# Designing a minibinder against a bacterial Fur family regulator

The target is a bacterial transcriptional regulator of the Fur family: MINYTDELRRHNLKATPQRLAISNALHSCGHINIDTLYELMLKKFASISLATIYKNVHLMLENSYIQEVKIPQSKTVYELTKTYHSHLVCTKCGEVEDIKLNMKPILSEVNSNSSFEISKTDVVLSGTCKNCQ

The starting design is a 92-residue minibinder: SKKEQLKRIANKLLKKYKDPAVQKRIKKIFSFFGFFLRLEDEFEELDEDEIIKLAEKVLEATEGDEELENNDDAFLDKVLEIYKEFIRKRNQ

The predicted pose of the binder on its target:
Amino acid sequence: MINYTDELRRHNLKATPQRLAISNALHSCGHINIDTLYELMLKKFASISLATIYKNVHLMLENSYIQEVKIPQSKTVYELTKTYHSHLVCTKCGEVEDIKLNMKPILSEVNSNSSFEISKTDVVLSGTCKNCQ
Amino acid sequence: SKKEQLKRIANKLLKKYKDPAVQKRIKKIFSFFGFFLRLEDEFEELDEDEIIKLAEKVLEATEGDEELENNDDAFLDKVLEIYKEFIRKRNQ
């Protein structure tokens, strides 16, 4: 069991029982969409409303405690904020895998071909996971 | 941007509906639509007419309901209920 009290507080969030449960669900699943998160939370808090889930996830996003992973033509998933990384997405089953890429060569190529100052990179690669091969 | 589009649409509805109680609900509805920009993938795909129709469905469904007037969580639950049904029918 992981206690997220200190991590929540580092992000200016009170450590409520619901936020601790959301944190543990994100840890266990790695990546989860909001509807699945709500279903998991109902198992722990029978009277929790969908509004409560939306408000907590919104506040967690605003405080950078979690971040969204936007996947083309698929439901957005959420993850606990961690060191920057990229995502692999299985087009057959929707499984999301984290991968750490060396972005320096890619940014060097962009700088050679553009005068843009790059402030953010988001890389999602689509393919077929081992289980769906 | 979609955020700026939502502001323009909210202003259109505030000009259409003059009752201060209805205007208060319009502002609350569009505040919650702001949540949907990061939380609801299909919301970004709605055009202006669809967003107006969705907002007006929420106004109709919440008119005269004192519980919803005094409870923002209950109000958001109602907005979510109406939104999800709206999307379900749109996808048929």

The site centres on a helical stretch of the target that presents Leu50, Ala51, Tyr54, Lys55, Val57, His58 and Leu61. Around it lie the target's Ile34 and Asp35 on another helix, Glu68 and Tyr78 on strands, and Ser49, Lys70 and Thr76 in loops. The binder meets this surface with helix 2, helix 6 and the turn into helix 3.

Every structure and every effect on binding described here comes from computation rather than experiment. Each trial alters the baseline, meaning the best design so far, and all changes are to binder residues.

1. Are Arg38→Val and Leu80→Ile tolerated without loss of predicted affinity? Arg38, on helix 2, touches target Leu61, forms a salt bridge with Glu68 and makes a backbone hydrogen bond to Tyr78. Leu80, on helix 6, rests on target Leu50 and Tyr54. Prediction: No, affinity is lost, and the baseline stays. Ile80 keeps the same partners, while Val38 reaches only target His58. Losing the long, charged arginine is the likelier cause.

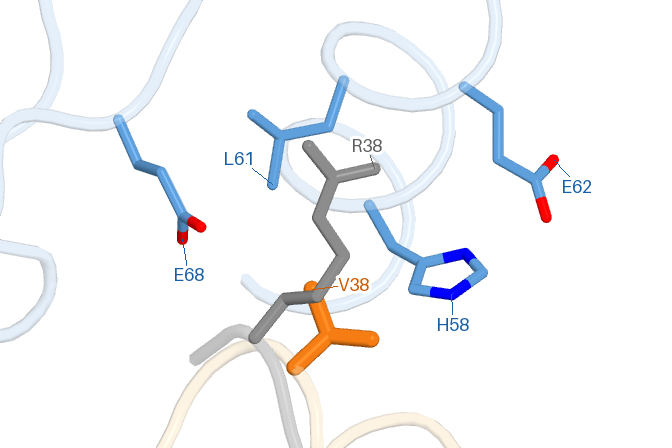
Arg38→Val beside target His58, Leu61, Glu62 and Glu68, with the old side chain gray, the new one orange and target residues blue. These views use one predicted model apiece and draw its polar contacts as dashes; the discussion ignores those that don't recur across predictions.

2. Is the variant with Phe35→Ile, Asp72→Glu and Leu76→Glu a stronger binder in the model? Phe35, on helix 2, lies against target Lys55 and His58. On helix 6, Leu76 touches target Ala51 and Lys55, and Asp72 has no lasting contact. Prediction: Yes, stronger, and all three changes enter the baseline. Ile35 adds target Tyr54 to its partners, Glu76 forms a salt bridge with target Lys55, and Glu72 stays free. Binder Phe32 also settles against the target, though contacts with target Ile34 and Tyr78 go. Both charge pairing and repacking may contribute.

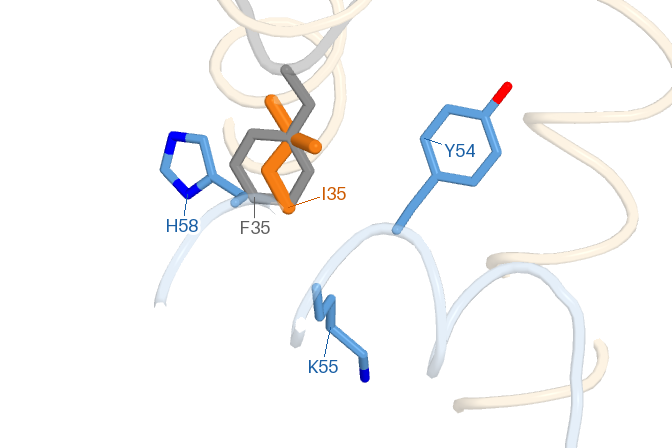
Phe35→Ile with target Tyr54, Lys55 and His58.

3. Do Ile35→Ser and Asp77→Phe reduce the binder's modelled hold on the target? Ile35 covers target Tyr54, Lys55 and His58, while Asp77, on helix 6, hydrogen-bonds to the backbone of target Leu50 and Ala51. Prediction: Yes, the hold is greatly reduced. Ser35 keeps only target Lys55, and Phe77 finds no stable partner. Serine offers little nonpolar surface and a phenyl ring cannot replace those hydrogen bonds, so both changes plausibly hurt.

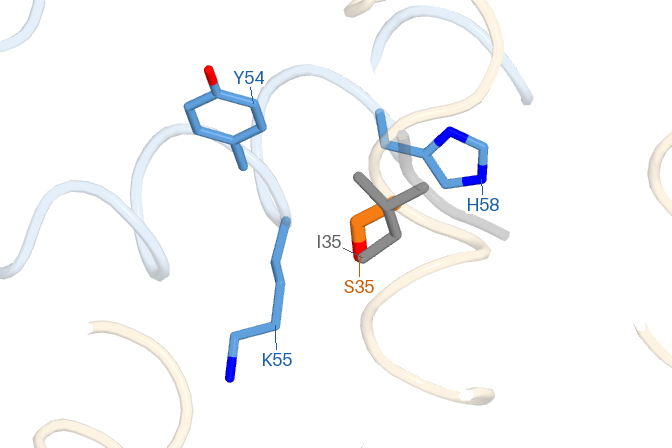
Ile35→Ser with target Tyr54, Lys55 and His58.

4. Phe32→Asp and Leu39→Val would impair predicted recognition of the target: true? Both sit on helix 2, Phe32 against target Ala51 and Lys55, and Leu39 against target Tyr54, Val57 and His58. Prediction: True, recognition is severely impaired. The model cannot place the binder reliably, so the new contacts are unknown. Adding a charge and shortening a side chain probably disrupts the helix's nonpolar face.

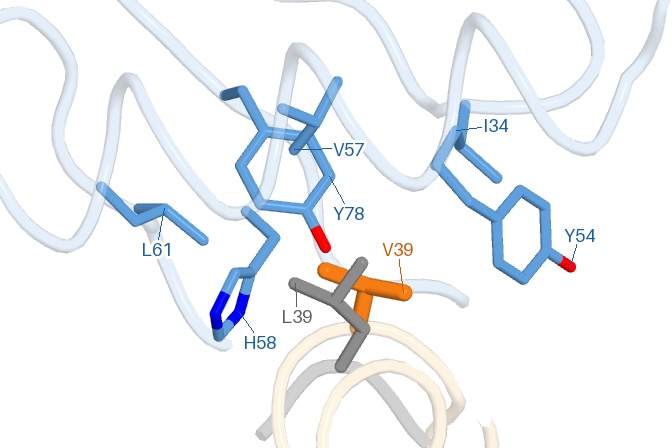
Leu39→Val among target residues including Tyr54, Val57 and His58.

5. Do Arg38→Thr and Glu76→Met improve or worsen computed binding? Arg38 touches target His58 and Leu61 and pairs with Glu68, while Glu76 pairs with target Lys55. Prediction: They worsen it. Thr38 touches only target His58, and Met76 lies against target Ala51 and Lys55. Both salt bridges disappear and binder Phe32 loses its contacts, which together may explain the decline.

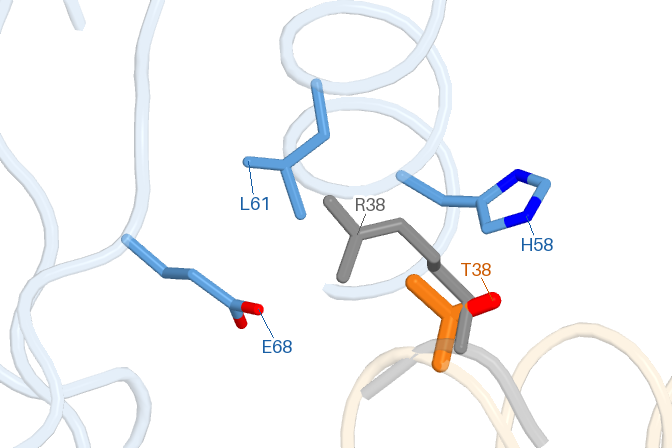
Arg38→Thr with target His58, Leu61 and Glu68.

6. Are Phe32→Trp and Ile35→Thr tolerated without loss of modelled affinity? Phe32 meets target Ala51 and Lys55, and Ile35 meets target Tyr54, Lys55 and His58. Prediction: No, affinity falls. Trp32 adds target Tyr54 and Thr35 hydrogen-bonds to target His58, but binder Phe36, Asp73 and Asp77 each lose an interaction. The local gains seem to come at the expense of the wider fit.

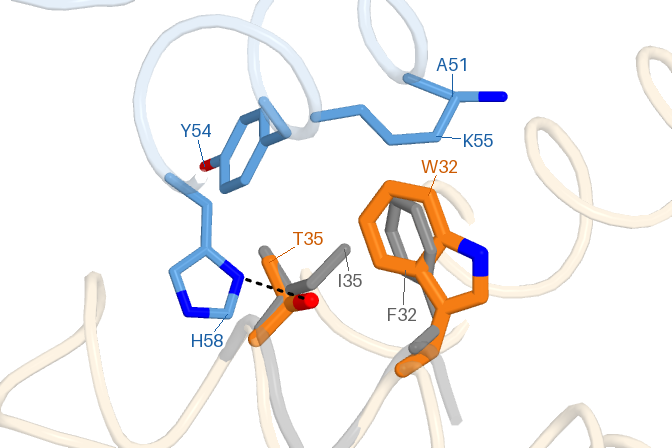
Phe32→Trp and Ile35→Thr with target Ala51, Tyr54, Lys55 and His58.

7. Is the variant with Lys18→Pro and Lys84→Arg expected to bind more strongly? Lys18 sits in a loop with no regular target contact, and Lys84, on helix 6, forms a salt bridge with target Asp35. Prediction: Yes, it is stronger, and it becomes the baseline. Arg84 keeps the bridge and adds a hydrogen bond to target Tyr54, probably because its broad guanidinium group can serve two partners. Pro18 makes no contact, though an effect on the loop is possible.

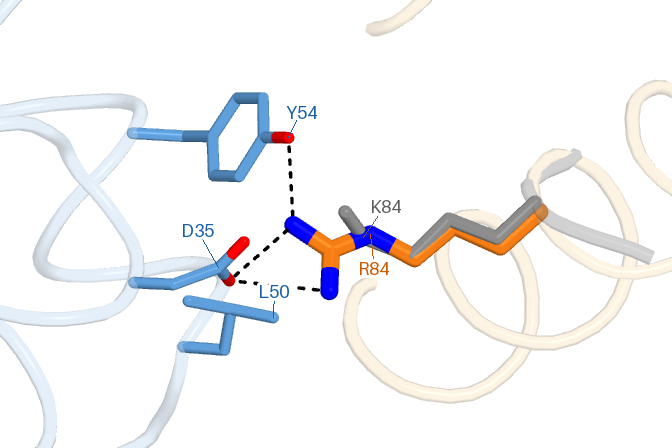
Lys84→Arg with target Asp35, Leu50 and Tyr54.

8. Do Asp41→Leu and Arg84→Glu loosen the predicted hold? Asp41, on helix 3, pairs with target Lys70, and Arg84 links target Asp35 and Tyr54. Prediction: Yes, by a wide margin. No dependable bound arrangement emerges. Leucine cannot form a salt bridge, and glutamate would face the like-charged target Asp35, so poor charge matching is a reasonable inference.

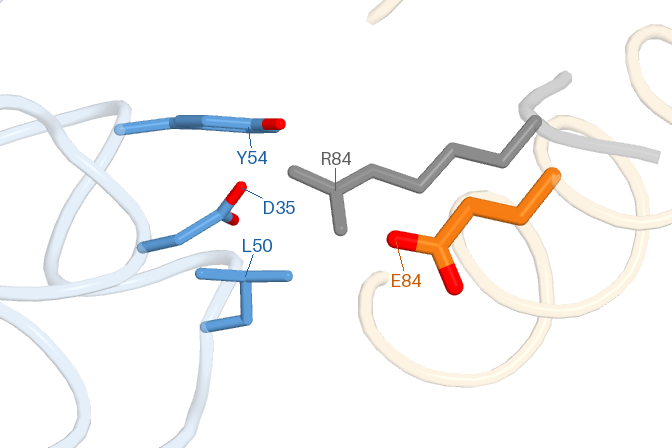
Arg84→Glu with target Asp35, Leu50 and Tyr54.

9. Is it true that Glu40→Asp, Asp73→Gln and Glu76→Arg would impair modelled recognition? Glu40, in the loop after helix 2, touches and hydrogen-bonds to target Tyr54. Asp73 and Glu76, on helix 6, both pair with target Lys55. Prediction: True, and the damage is large. The binder's position becomes uncertain. Replacing the lysine's two acidic partners with a neutral and a positive residue probably hurts, and the shorter Asp40 may not reach the tyrosine.

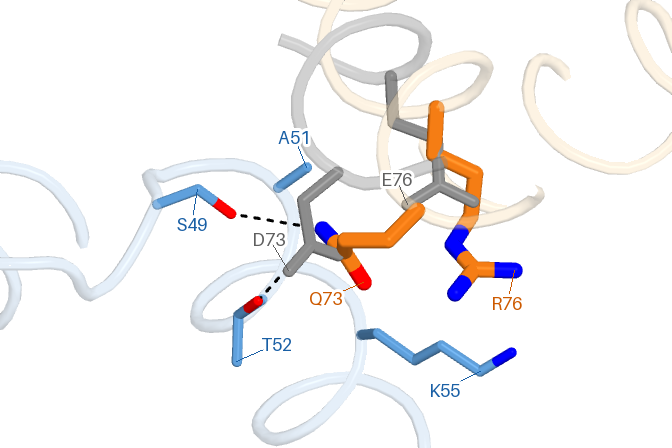
Asp73→Gln and Glu76→Arg with target Ser49, Ala51, Thr52 and Lys55.

10. Is predicted binding better or worse with Phe32→His, Glu76→Met and Arg84→Phe? Phe32 touches target Ala51 and Lys55, Glu76 pairs with that lysine, and Arg84 engages target Asp35 and Tyr54. Prediction: Worse. His32 has no lasting contact, Met76 rests on target Ala51 and Lys55, and Phe84 only grazes target Leu50 and Tyr54. The new nonpolar contacts apparently cannot make up for the lost salt bridges and packing.

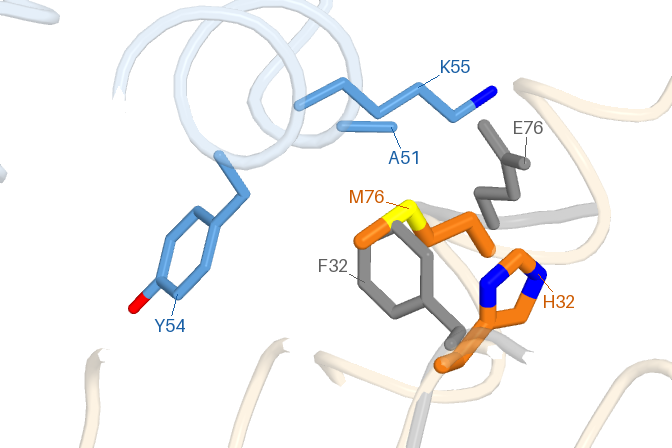
Glu76→Met and Phe32→His with target Ala51, Tyr54 and Lys55.

11. Can the binder take Arg38→Leu and Asp77→Asn without losing computed affinity? In this baseline, Arg38 touches target His58 and Leu61 and pairs with both Glu62 and Glu68. Asp77 hydrogen-bonds to the backbone of target Ala51. Prediction: No, affinity drops sharply. Leu38 preserves the packing and Asn77 the hydrogen bond, but the arginine's salt bridges vanish. Binder Asp73 also trades its bridge to target Lys55 for hydrogen bonds to Ser49 and Thr52. This suggests that charge matters beyond simple contact.

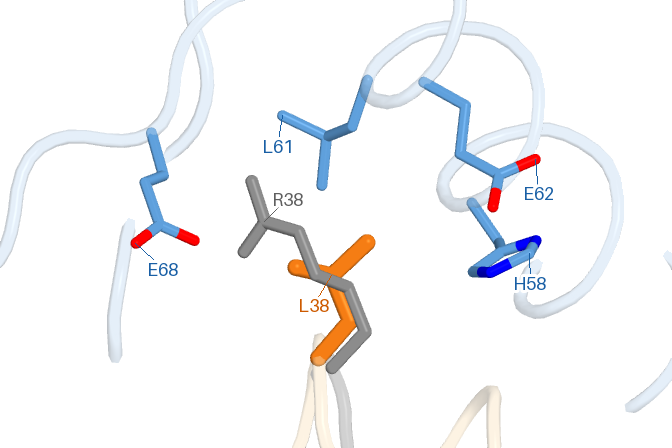
Arg38→Leu with target His58, Leu61, Glu62 and Glu68.

12. Do Lys28→Met and Arg38→Thr make a stronger binder in the model? Lys28, on helix 2, has no regular partner, while Arg38 spans target His58, Leu61, Glu62 and Glu68. Prediction: No, a weaker one. Met28 stays off the target, and Thr38 touches and hydrogen-bonds to target His58. That bond appears to be a poor substitute for pairing with the glutamates.

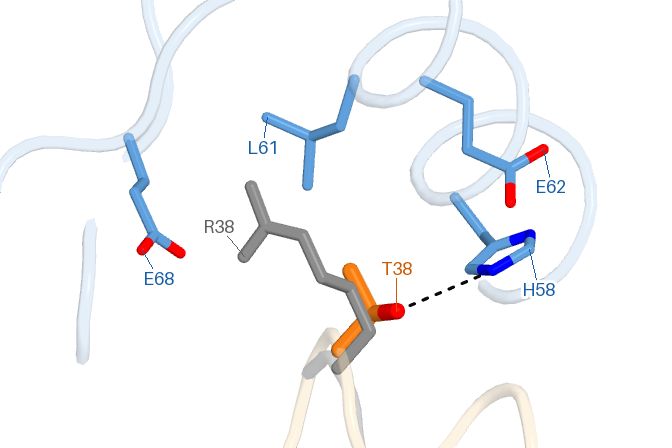
Arg38→Thr with target His58, Leu61, Glu62 and Glu68.

13. Do Leu39→Arg, Leu80→Phe and Arg84→Lys weaken the expected hold? Leu39 sits against target Tyr54, Val57 and His58, and Leu80 against target Leu50, Ala51 and Tyr54. Arg84 bonds to target Asp35 and Tyr54. Prediction: Yes, drastically. The model gives no trustworthy complex. Since earlier baselines accommodate Lys84, the likelier causes are the charge at position 39 and the extra bulk at 80.

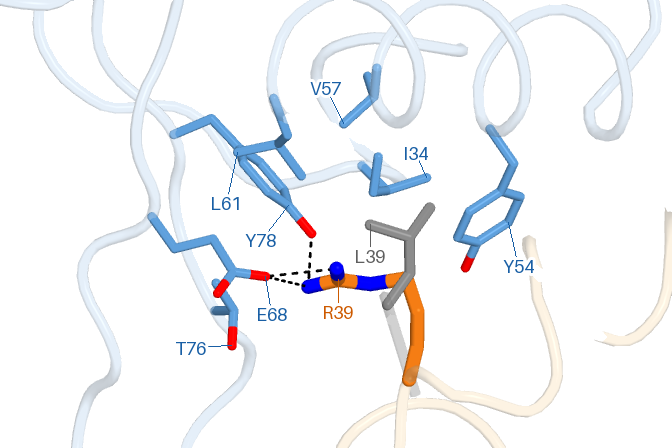
Leu39→Arg among target residues including Ile34, Tyr54, Val57 and Tyr78.

14. Arg38→Met and Glu40→Val would impair computed recognition: true or false? Arg38 pairs with target Glu62 and Glu68 while touching His58 and Leu61, and Glu40 hydrogen-bonds to target Tyr54. Prediction: True, recognition suffers heavily. The placement is too uncertain to show contacts. Neither new side chain can reproduce the old polar interactions, which is a plausible cause.

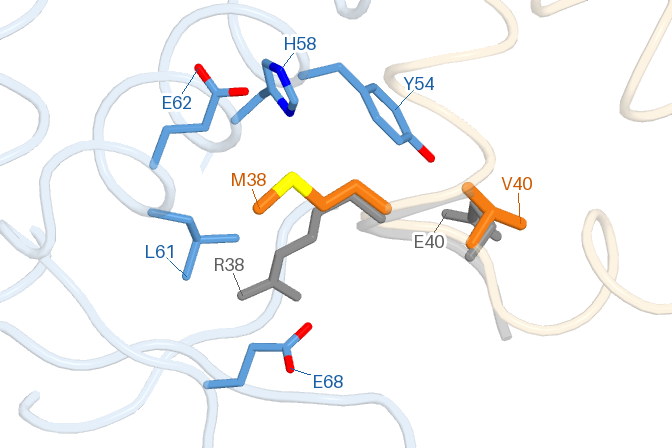
Arg38→Met and Glu40→Val with target Tyr54, His58, Leu61, Glu62 and Glu68.

15. Do Phe36→Leu, Glu40→Arg and Arg84→Met improve or worsen modelled binding? Phe36, on helix 2, leans on target Tyr54. Glu40 and Arg84 hydrogen-bond to that tyrosine, and Arg84 also pairs with target Asp35. Prediction: They worsen it. Leu36 keeps its contact, and Arg40 bonds to both target residues, but Met84 only brushes the surface and binder Arg38 loses target Glu62. An arginine at 40 seemingly cannot stand in for Glu40 and Arg84 together.

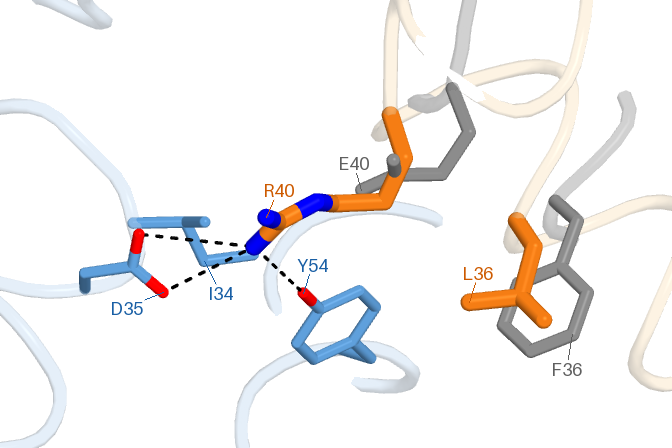
Glu40→Arg and Phe36→Leu with target Ile34, Asp35 and Tyr54.

16. Are Arg38→Thr, Leu68→Ile and Ala74→Lys tolerated with predicted affinity intact? Arg38 contacts target His58, Leu61, Glu62 and Glu68. Binder Leu68, on helix 5, and Ala74, on helix 6, have no stable target partners. Prediction: No, affinity is lost. Ile68 and Lys74 gain no contacts, and Thr38 again engages only target His58. The repeated result points toward the missing arginine.

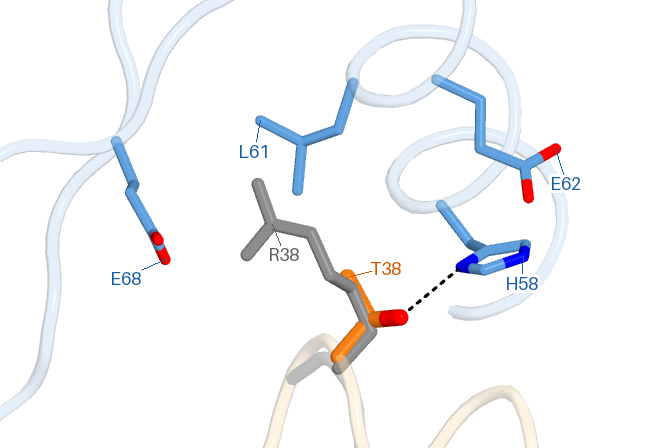
Arg38→Thr beside target His58, Leu61, Glu62 and Glu68.

17. Is the variant with Val22→Thr and Phe36→Leu predicted to be a stronger binder? Both lie on helix 2, where Val22 has no regular target contact and Phe36 touches target Tyr54. Prediction: Yes, stronger, and both changes join the baseline. Leu36 still meets the tyrosine and Thr22 stays free, while binder Phe32, Arg38 and Leu80 each shed a packing contact. The contacts do not explain the gain, and neither change can be credited alone.

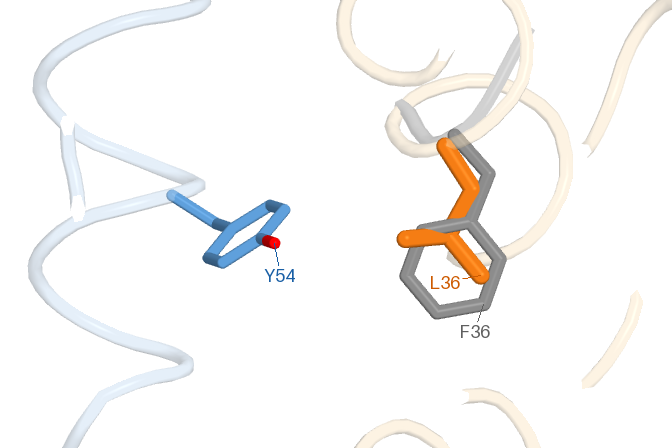
Phe36→Leu with target Tyr54.

18. Do Ile35→Gln, Asp73→Ser and Asp77→Phe reduce the computed hold? Ile35 covers target Tyr54, Lys55 and His58, and Asp73 pairs with target Lys55. Asp77 touches target Ser49 and hydrogen-bonds to the backbone of Leu50 and Ala51. Prediction: Yes, the hold is much weaker. No reliable binding geometry remains, probably because nonpolar packing, a salt bridge and the backbone bonds are all disturbed at once.

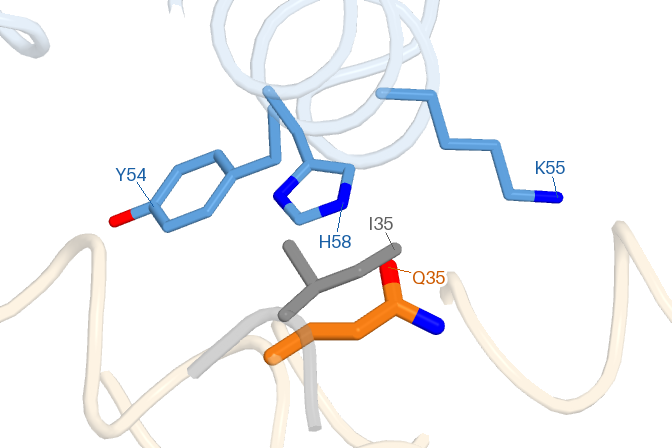
Ile35→Gln with target Tyr54, Lys55 and His58.

The best design overall comes from trial 17: SKKEQLKRIANKLLKKYPDPATQKRIKKIFSFFGILLRLEDEFEELDEDEIIKLAEKVLEATEGDEELENNEDAFEDKVLEIYREFIRKRNQ

It carries Lys18→Pro, Val22→Thr, Phe35→Ile, Phe36→Leu, Asp72→Glu, Leu76→Glu and Lys84→Arg. It is predicted to bind far better than the starting design, and its interface is modelled with confidence.

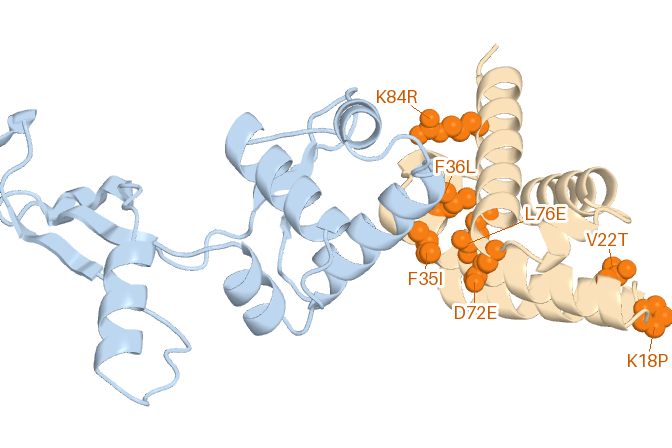
The final complex, with the target pale blue, the binder pale orange and side chains that differ from the start as orange spheres.

Because every trial combines changes, what this target wants at any one position is an inference. The predictions favor a nonpolar patch around target Tyr54, built from binder Phe32, Ile35, Leu36, Leu39 and Leu80. Larger side chains are not automatically preferred, as the best design has aliphatic residues in place of rings at 35 and 36.

Around that patch, the predictions favor complementary charges. Binder Arg38 pairs with target Glu68, Arg84 with target Asp35, Asp41 with target Lys70, and both Asp73 and Glu76 with target Lys55. Binder Glu40 and Arg84 also hydrogen-bond to target Tyr54, while Asp77 accepts backbone hydrogen bonds at target Leu50 and Ala51, where the start of a helix suits a small acidic side chain.

The predictions disfavor designs that put polar residues at binder positions 32, 35 or 39, bulky rings at 77, 80 or 84, or a neutral residue in place of Arg38. They also disfavor those that remove or reverse the other paired charges, even when the replacement still touches the target.